Client: The site on this target, a histidine kinase from Actinomycetes, features a loop arginine that forms a salt bridge with the starting antibody Fv. Here are the sequences.

Target: MPVRLDVEVTARPSAGVEAVAYFVVSESLTNIAKHARATCAEVSVRTVGGLLSIRVVDDGVGGAGEKHGSGLRGLRQRVAAVDGVLTLDSPVGRGTSIEVELPCE

Starting Fv: VH: QVQLQQSGAELMKPGASVKISCKATGYSFFGYIIAWVKQRPGHGLEWIGEILPGSGKTNYNEKFKGKATFTADTSSNTAYMQLSSLTSEDSAVYYCARLFNPSSYEHYWGQGTTLTVSS VL: DIQMTQTTSSLSASLGDRVTISCRASQDIEDKLNWYQQKPDGTVKLLIYYATRLASGVPSRFSGSGSGTDYSLTISNLEQEDIATYFCQQLYELPLTFGGGTKLEIK

Co-folded model of the target and the binder:
């Protein structure tokens, strides 16, 4: 499965934020590989207004979430631990979009 | 700042085709779904469908299959909707939108494009 | 397809009032519901996402509530700028669908 990458980071975040960012991308791609039946995925990482914005999008079957994604609760907890926000958008019939915003400091 | 700037109003004859553009600035066009929405008086808002610009993947409301066709040009950060075989029922205001992805700081609809189809 | 119903198509209220706009889904949508404001000039803005979460930059006098099939948008302390039409939308499954809208006017 091809993964497209778009990275535009203008300021290096803290080591703790970097570790959470890596975990977000790694876990999201693992979930896509296991569950999505996607033909491709896109990962973007950008600095926006003092936040590190991470977005992982696939074109799979959708419907991901609390039903079968116990790892998504762990992901949300790690993001919250650094005062980040995680949003999941996965309506049935569309692929899954996960977006995480982390403070850079 | 996220902006979705749509092409201007169109006056068209029945049977023609029209292509409405939606130029995105201020974010990664590649990774965000662009939706298209129709608004007519008395019919409310209707989701026509959407495109993910990076993959080109589309989803259409079944009601609009065969009427609407979506494309995206990532080199110009512009999404397009083509409406074919125009009838008076296609007269409406059409919006492109990022229909909510809450981790983005801002959520935008384009300003709307008025299409008038008259004989 | 999931039908979204806003039974009140128009509503008049006075400045400073509290108003509530209702939205009913034809099935459980698991709080995957947005509220939008459309100003008279056609400008559309997200107010509430996931039924209860306030969108960035939206005044705290707006709030969302509900679950399952029944959802509400409440506007406390109405201001002149709140003259608009309000739409709910489900994001539970494709096709995405909107309520018919509730037009709010100030007496």

Consultant: That arginine is R94, paired with VH E50. Numbering is sequential along each chain, and residues without a VH or VL label belong to the target. All structures and binding changes here are computed, reflecting a model's judgment of each interface rather than any measurement.

Client: VH F30 rests against R4 and E42, and VH S103 against E101. Do VH F30M and S103I make the Fv less effective at binding?

Consultant: Yes, less effective, by prediction. The variant has no reliable placement on the target, so neither substitution can be singled out.

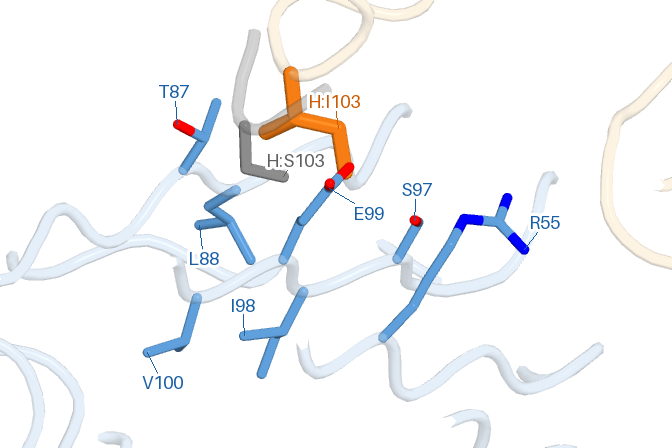
VH S103I near T87 and E99, with old side chains gray, new ones orange and target residues blue. These views use one predicted model apiece and draw its polar contacts as dashes; some don't hold up in repeat predictions, and the text doesn't count them.

Client: The backbones of VH G31 and S55 hydrogen-bond to R55 and E42 respectively, while VH S104 has no steady contact. Any penalty from VH G31D, S55Y and S104K?

Consultant: Yes, a predicted penalty. The binding position becomes uncertain, leaving no contacts to explain it.

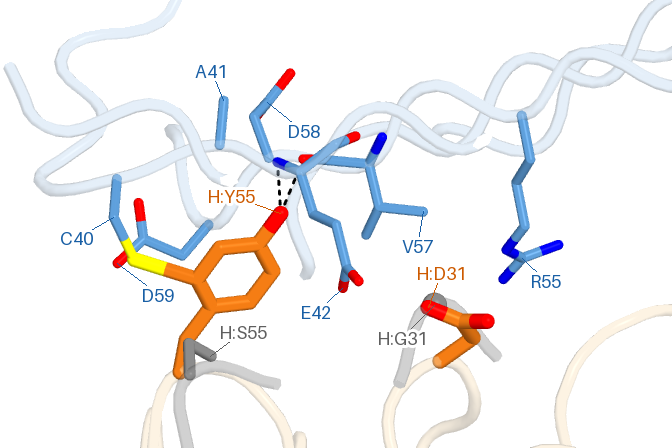
VH S55Y and G31D near C40, E42 and R55.

Client: I can only afford variants that improve binding. Do VH L52F and S103H qualify? VH L52 grazes E42 and V57, and VH S103 meets E101.

Consultant: They don't; predicted binding goes down. Again, no dependable arrangement emerges.

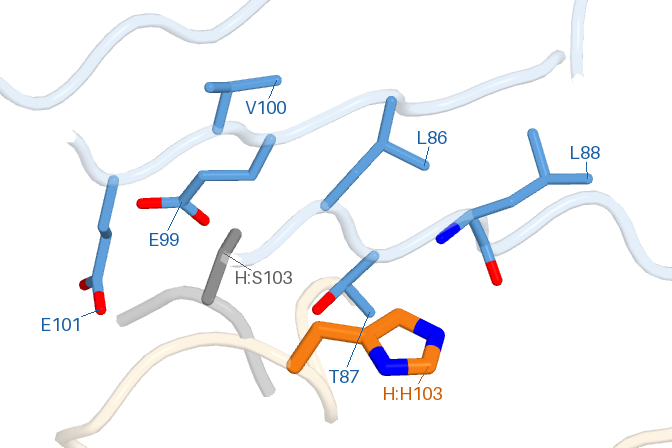
VH S103H, laid onto the earlier design's pose, near T87, E99 and E101.

Client: VH S28 lies against R46, VH S55 bonds to E42, and VL L96 brushes R94. Do VH S28E, VH S55T and VL L96M leave binding unchanged?

Consultant: Yes, about unchanged in the model. VH E28 only skims R46, VH T55 settles against C40, and VL M96 meets P91. Gains and losses may cancel, and the starting design remains the current lead.

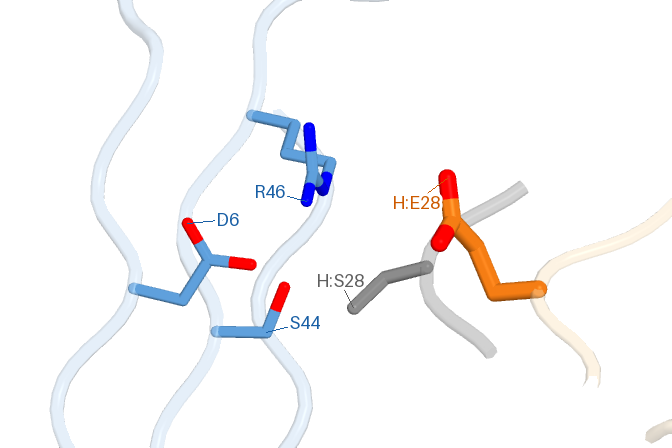
VH S28E near D6, S44 and R46.

Client: VH F100 lightly touches D89. Does VH F100H weaken binding?

Consultant: Yes, it is predicted to. This substitution alone leaves the placement uncertain, so the position seems sensitive, though the contacts don't say why.

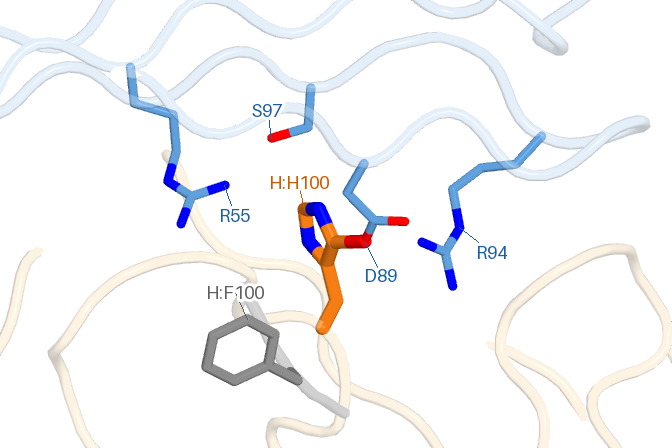
VH F100H near R55, D89, R94 and S97.

Client: Any penalty from VH F30Y, at the ring lying against R4 and E42?

Consultant: None; the prediction is a bonus. Tyrosine stays against R4 and hydrogen-bonds to D6. Its hydroxyl probably suits this charged strand surface better than a bare ring does. This becomes the current lead.

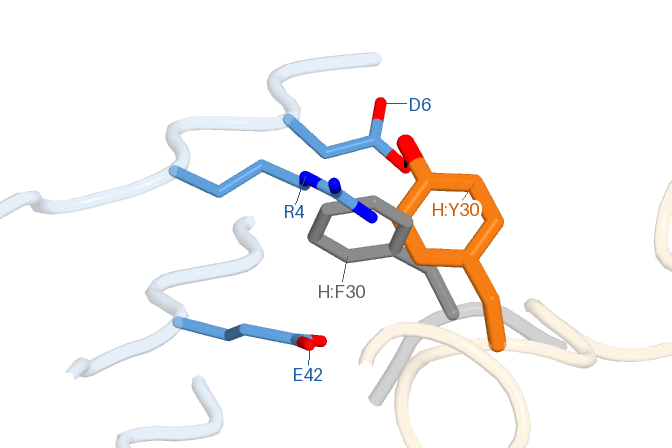
VH F30Y near R4, D6 and E42.

Client: VH I33 contacts R94, VH P102 contacts T87, and VL K32 bonds to the A64 backbone. Do VH I33W, VH P102A and VL K32R earn a place in my budget?

Consultant: They do; predicted binding rises sharply. VH W33 spans D59 and R94, while VH A102 and VL R32 make only light contacts. The backbones of VH L99 and N101 gain hydrogen bonds to R94 and D89 respectively. A broad indole suits arginine's flat, charged end, which may help, but the credit belongs to the group. All three carry forward.

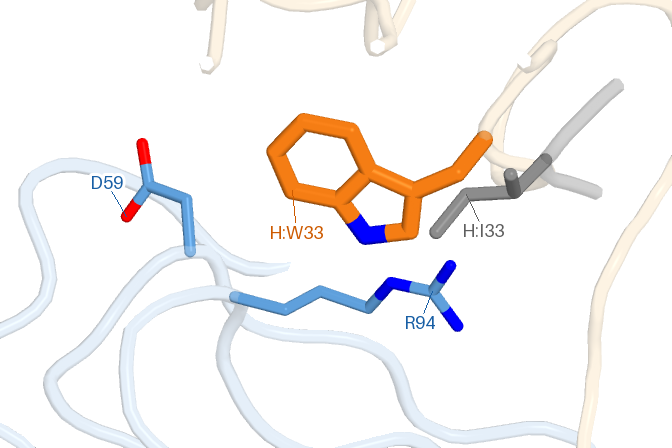
VH I33W near D59 and R94.

Client: VH F100 now rests on D89, VH Y105 grazes E101, VH E106 sits near the like-charged E99, and VL E30 brushes K67. Is binding unchanged by VH F100Y, Y105R and E106G with VL E30D?

Consultant: No, modelled binding goes up. VH Y100 stays on D89 and hydrogen-bonds to R55. VH R105 forms a salt bridge with E101, as VL D30 does with K67, and VH G106 removes an acid from beside E99. Better charge matching is a plausible reason. All four enter the current lead.

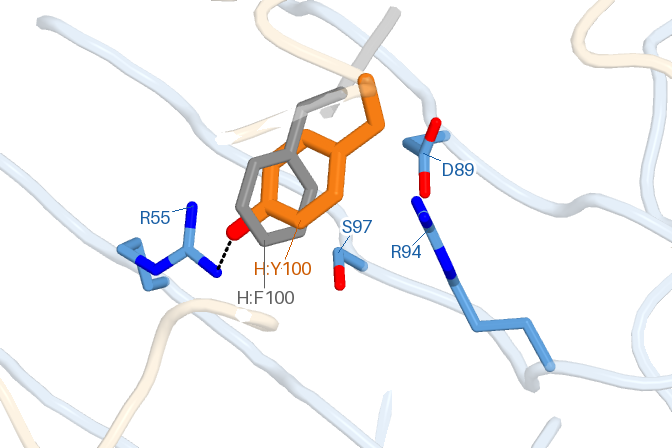
VH F100Y near R55, D89, R94 and S97.

Client: VH S55 now just reaches C40, and VH Y100 engages R55 and D89. Do VH S55L and Y100D make binding less effective?

Consultant: No; about equally effective, as computed. VH L55 covers C40 and E42. VH D100 forms a salt bridge with R55 but sits close to the acidic D89, so attraction and repulsion may offset each other. Neither is kept.

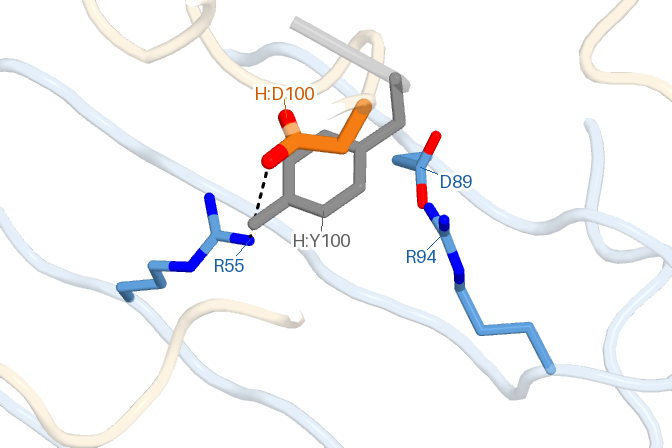
VH Y100D near R55, D89 and R94.

Client: Any penalty from VH Y100D with VH S28K, K57Q and N59E? Besides the tyrosine's contacts, VH S28 skims D6 and R46, VH K57 bonds to the D59 backbone, and VH N59 grazes G93 and R94.

Consultant: Yes, the model expects a penalty. VH K28 pairs with D6, VH E59 lies against R94, and VH D100 again sits between R55 and D89. VH Q57 touches D59 without the hydrogen bond, and VH L99 loses its bond to R94. Those losses may outweigh the new salt bridges.

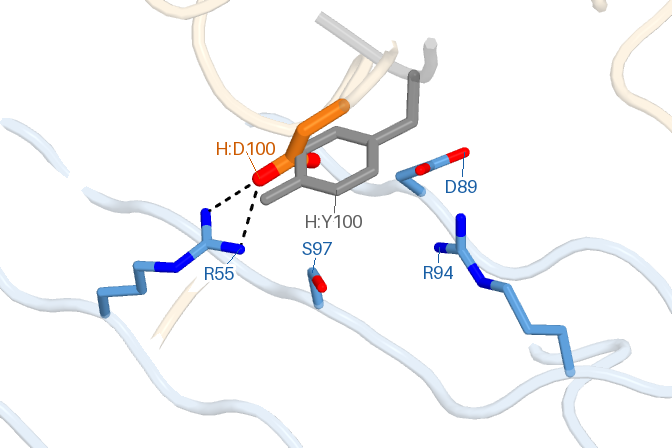
VH Y100D near R55, D89, R94 and S97.

Client: VH Y32 leans on R55, the VH L99 backbone bonds to R94, VL D30 pairs with K67, and VL E93 touches V92. Are VH Y32R, VH L99W, VL D30E and VL E93R worth funding?

Consultant: They aren't; predicted binding falls. VH R32 pairs with E99 but puts positive charge beside R55, which loses its bond to VH Y100. VH W99 lacks the R94 bond, VL E30 lacks the K67 salt bridge, and VL R93 still touches V92. Any of those losses could contribute.

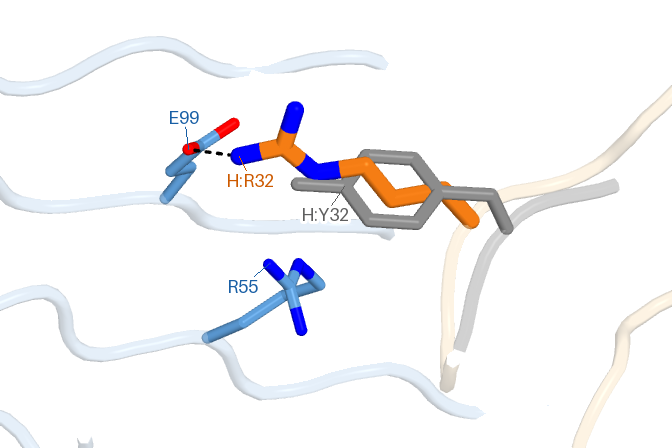
VH Y32R near R55 and E99.

Client: VH Y32, VH W33 and VL E93 rest on R55, R94 and V92 respectively. Do VH Y32D, VH W33Y and VL E93M leave binding as it is?

Consultant: No, computed binding goes down. VH D32 forms a salt bridge with R55, VH Y33 bonds to the R94 backbone, and VL M93 stays on V92, but VH R105 loses E101. With either charge at VH 32 appearing in a weaker variant, R55 may prefer a ring there, though neither substitution is isolated.

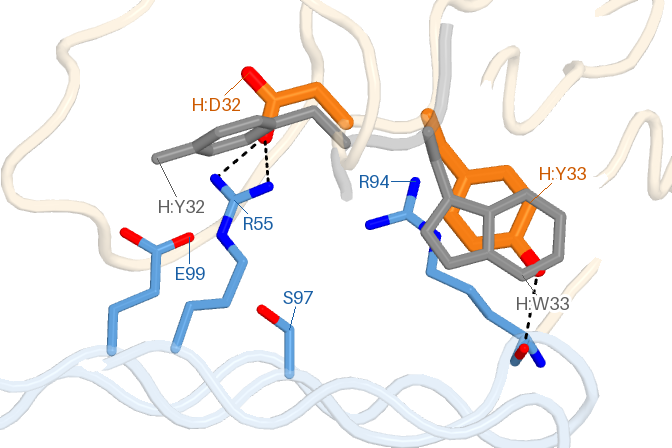
VH W33Y and Y32D near R55, R94, S97 and E99.

Client: VH L52 now sits against V57. Does VH L52F alone make the current lead less effective?

Consultant: No; about equally effective in the prediction. The ring spreads across C40, V57 and D59, and VH S55 and N59 gain hydrogen bonds, while VH R105 no longer nestles against E101. The ring appears to fit without a net gain, so the current lead stands.

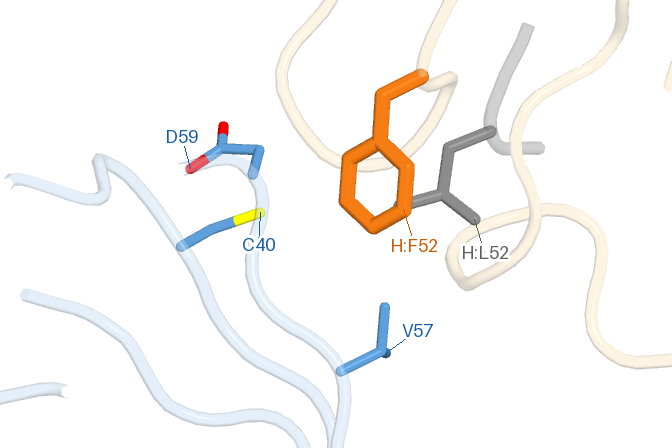
VH L52F near C40, V57 and D59.

Client: VH Y30 now grazes E42, VH L52 meets V57, VH A102 meets T87, and VL Y50 has no steady contact. Any penalty from VH Y30F, L52E and A102L with VL Y50M?

Consultant: Yes, a large predicted penalty. VH L102 lies against L88, the other new residues make no lasting contact, and VH K57 loses its bond to D59. Glutamate probably suits the hydrophobic V57 and nearby acidic D59 poorly, but it may not be the only cause.

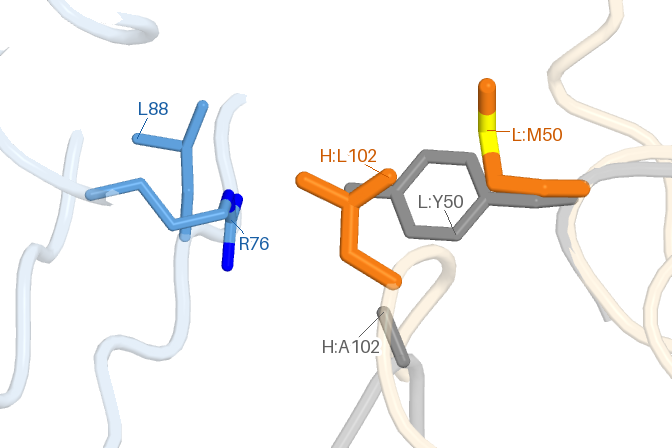
VH A102L and VL Y50M near R76 and L88, with the old binder laid onto the new pose.

Client: VL L91 brushes D89 and P91, and VH L52 contacts V57. Does VH L52F with VL L91D qualify for my budget?

Consultant: It qualifies; predicted binding goes up. VH F52 again covers C40, V57 and D59, while VL D91 only skims P91. The Fv shifts, gaining a bond from VH W33 to the R94 backbone and closer contact between VH E50 and R94, but losing the K67 salt bridge. Since VH L52F alone is neutral, VL L91D or the pairing makes the difference, perhaps through that shift. Both join the current lead.

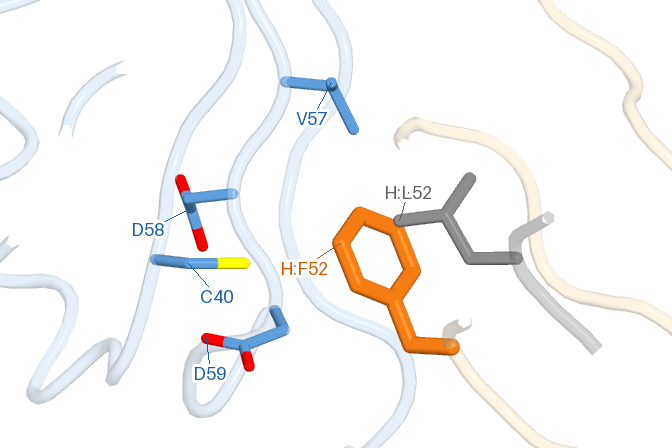
VH L52F near C40, V57, D58 and D59.

Client: The VH L99 backbone bonds to R94, and VL R32 now forms a salt bridge with D89. Do VH L99Y and VL R32H leave binding unchanged?

Consultant: No, predicted binding drops steeply. VH Y99 rests against R94 without the hydrogen bond, VL H32 has no steady contact, and VL Y50 loses its bond to D89. Histidine, shorter and mostly uncharged, probably cannot replace arginine opposite that acid, though either substitution could contribute.

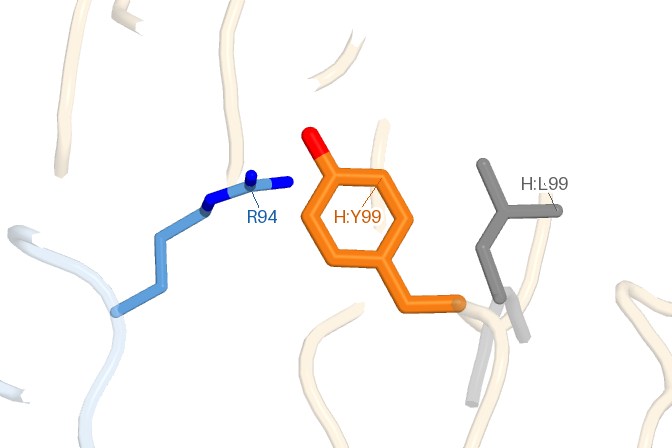
VH L99Y near R94.

Client: Which design is best overall, and what does this target want?

Consultant: The variant that adds VH L52F and VL L91D is best, with a confidently modelled interface and far better predicted binding than the start. It also carries VH F30Y, I33W, F100Y, P102A, Y105R and E106G, and VL E30D and K32R.

Final Fv: VH: QVQLQQSGAELMKPGASVKISCKATGYSFYGYWIAWVKQRPGHGLEWIGEIFPGSGKTNYNEKFKGKATFTADTSSNTAYMQLSSLTSEDSAVYYCARLYNASSRGHYWGQGTTLTVSS VL: DIQMTQTTSSLSASLGDRVTISCRASQDIDDRLNWYQQKPDGTVKLLIYYATRLASGVPSRFSGSGSGTDYSLTISNLEQEDIATYFCQQDYELPLTFGGGTKLEIK

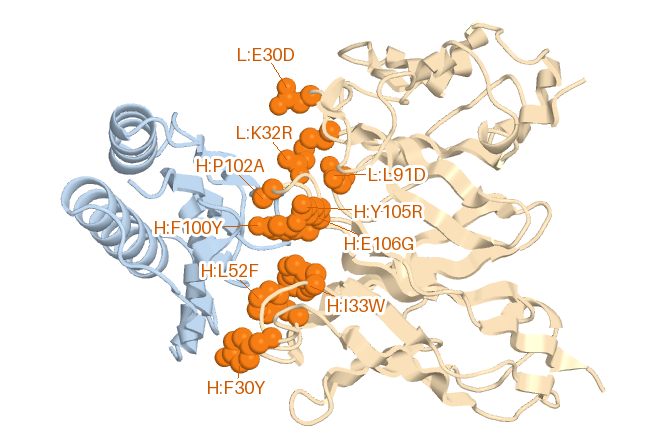
The final complex, with the target pale blue, the binder pale orange and side chains that differ from the start as orange spheres.

Consultant: The predictions favor surrounding R94 with tryptophan at VH 33, an acid at VH 50, leucine at VL 94 and the backbone hydrogen bond of VH L99. They favor tyrosines on the charged strands: VH Y30 by R4 and E42, VH Y32 on R55, and VH Y100 bonding to R55 and S97. D89 is met by VL R32 and Y50, and D59 by hydrogen bonds from VH S55 and K57. V57 suits a hydrophobic side chain at VH 52, with phenylalanine paying off alongside VL D91.

The predictions disfavor histidine at VH 100. On weaker evidence from grouped substitutions, they also disfavor charge at VH 32 or 52, large rings at VH 99, bulkier residues at VH 103 and loss of arginine at VL 32. A new salt bridge is no guarantee of better predicted binding, especially beside a like charge or at the cost of existing hydrogen bonds.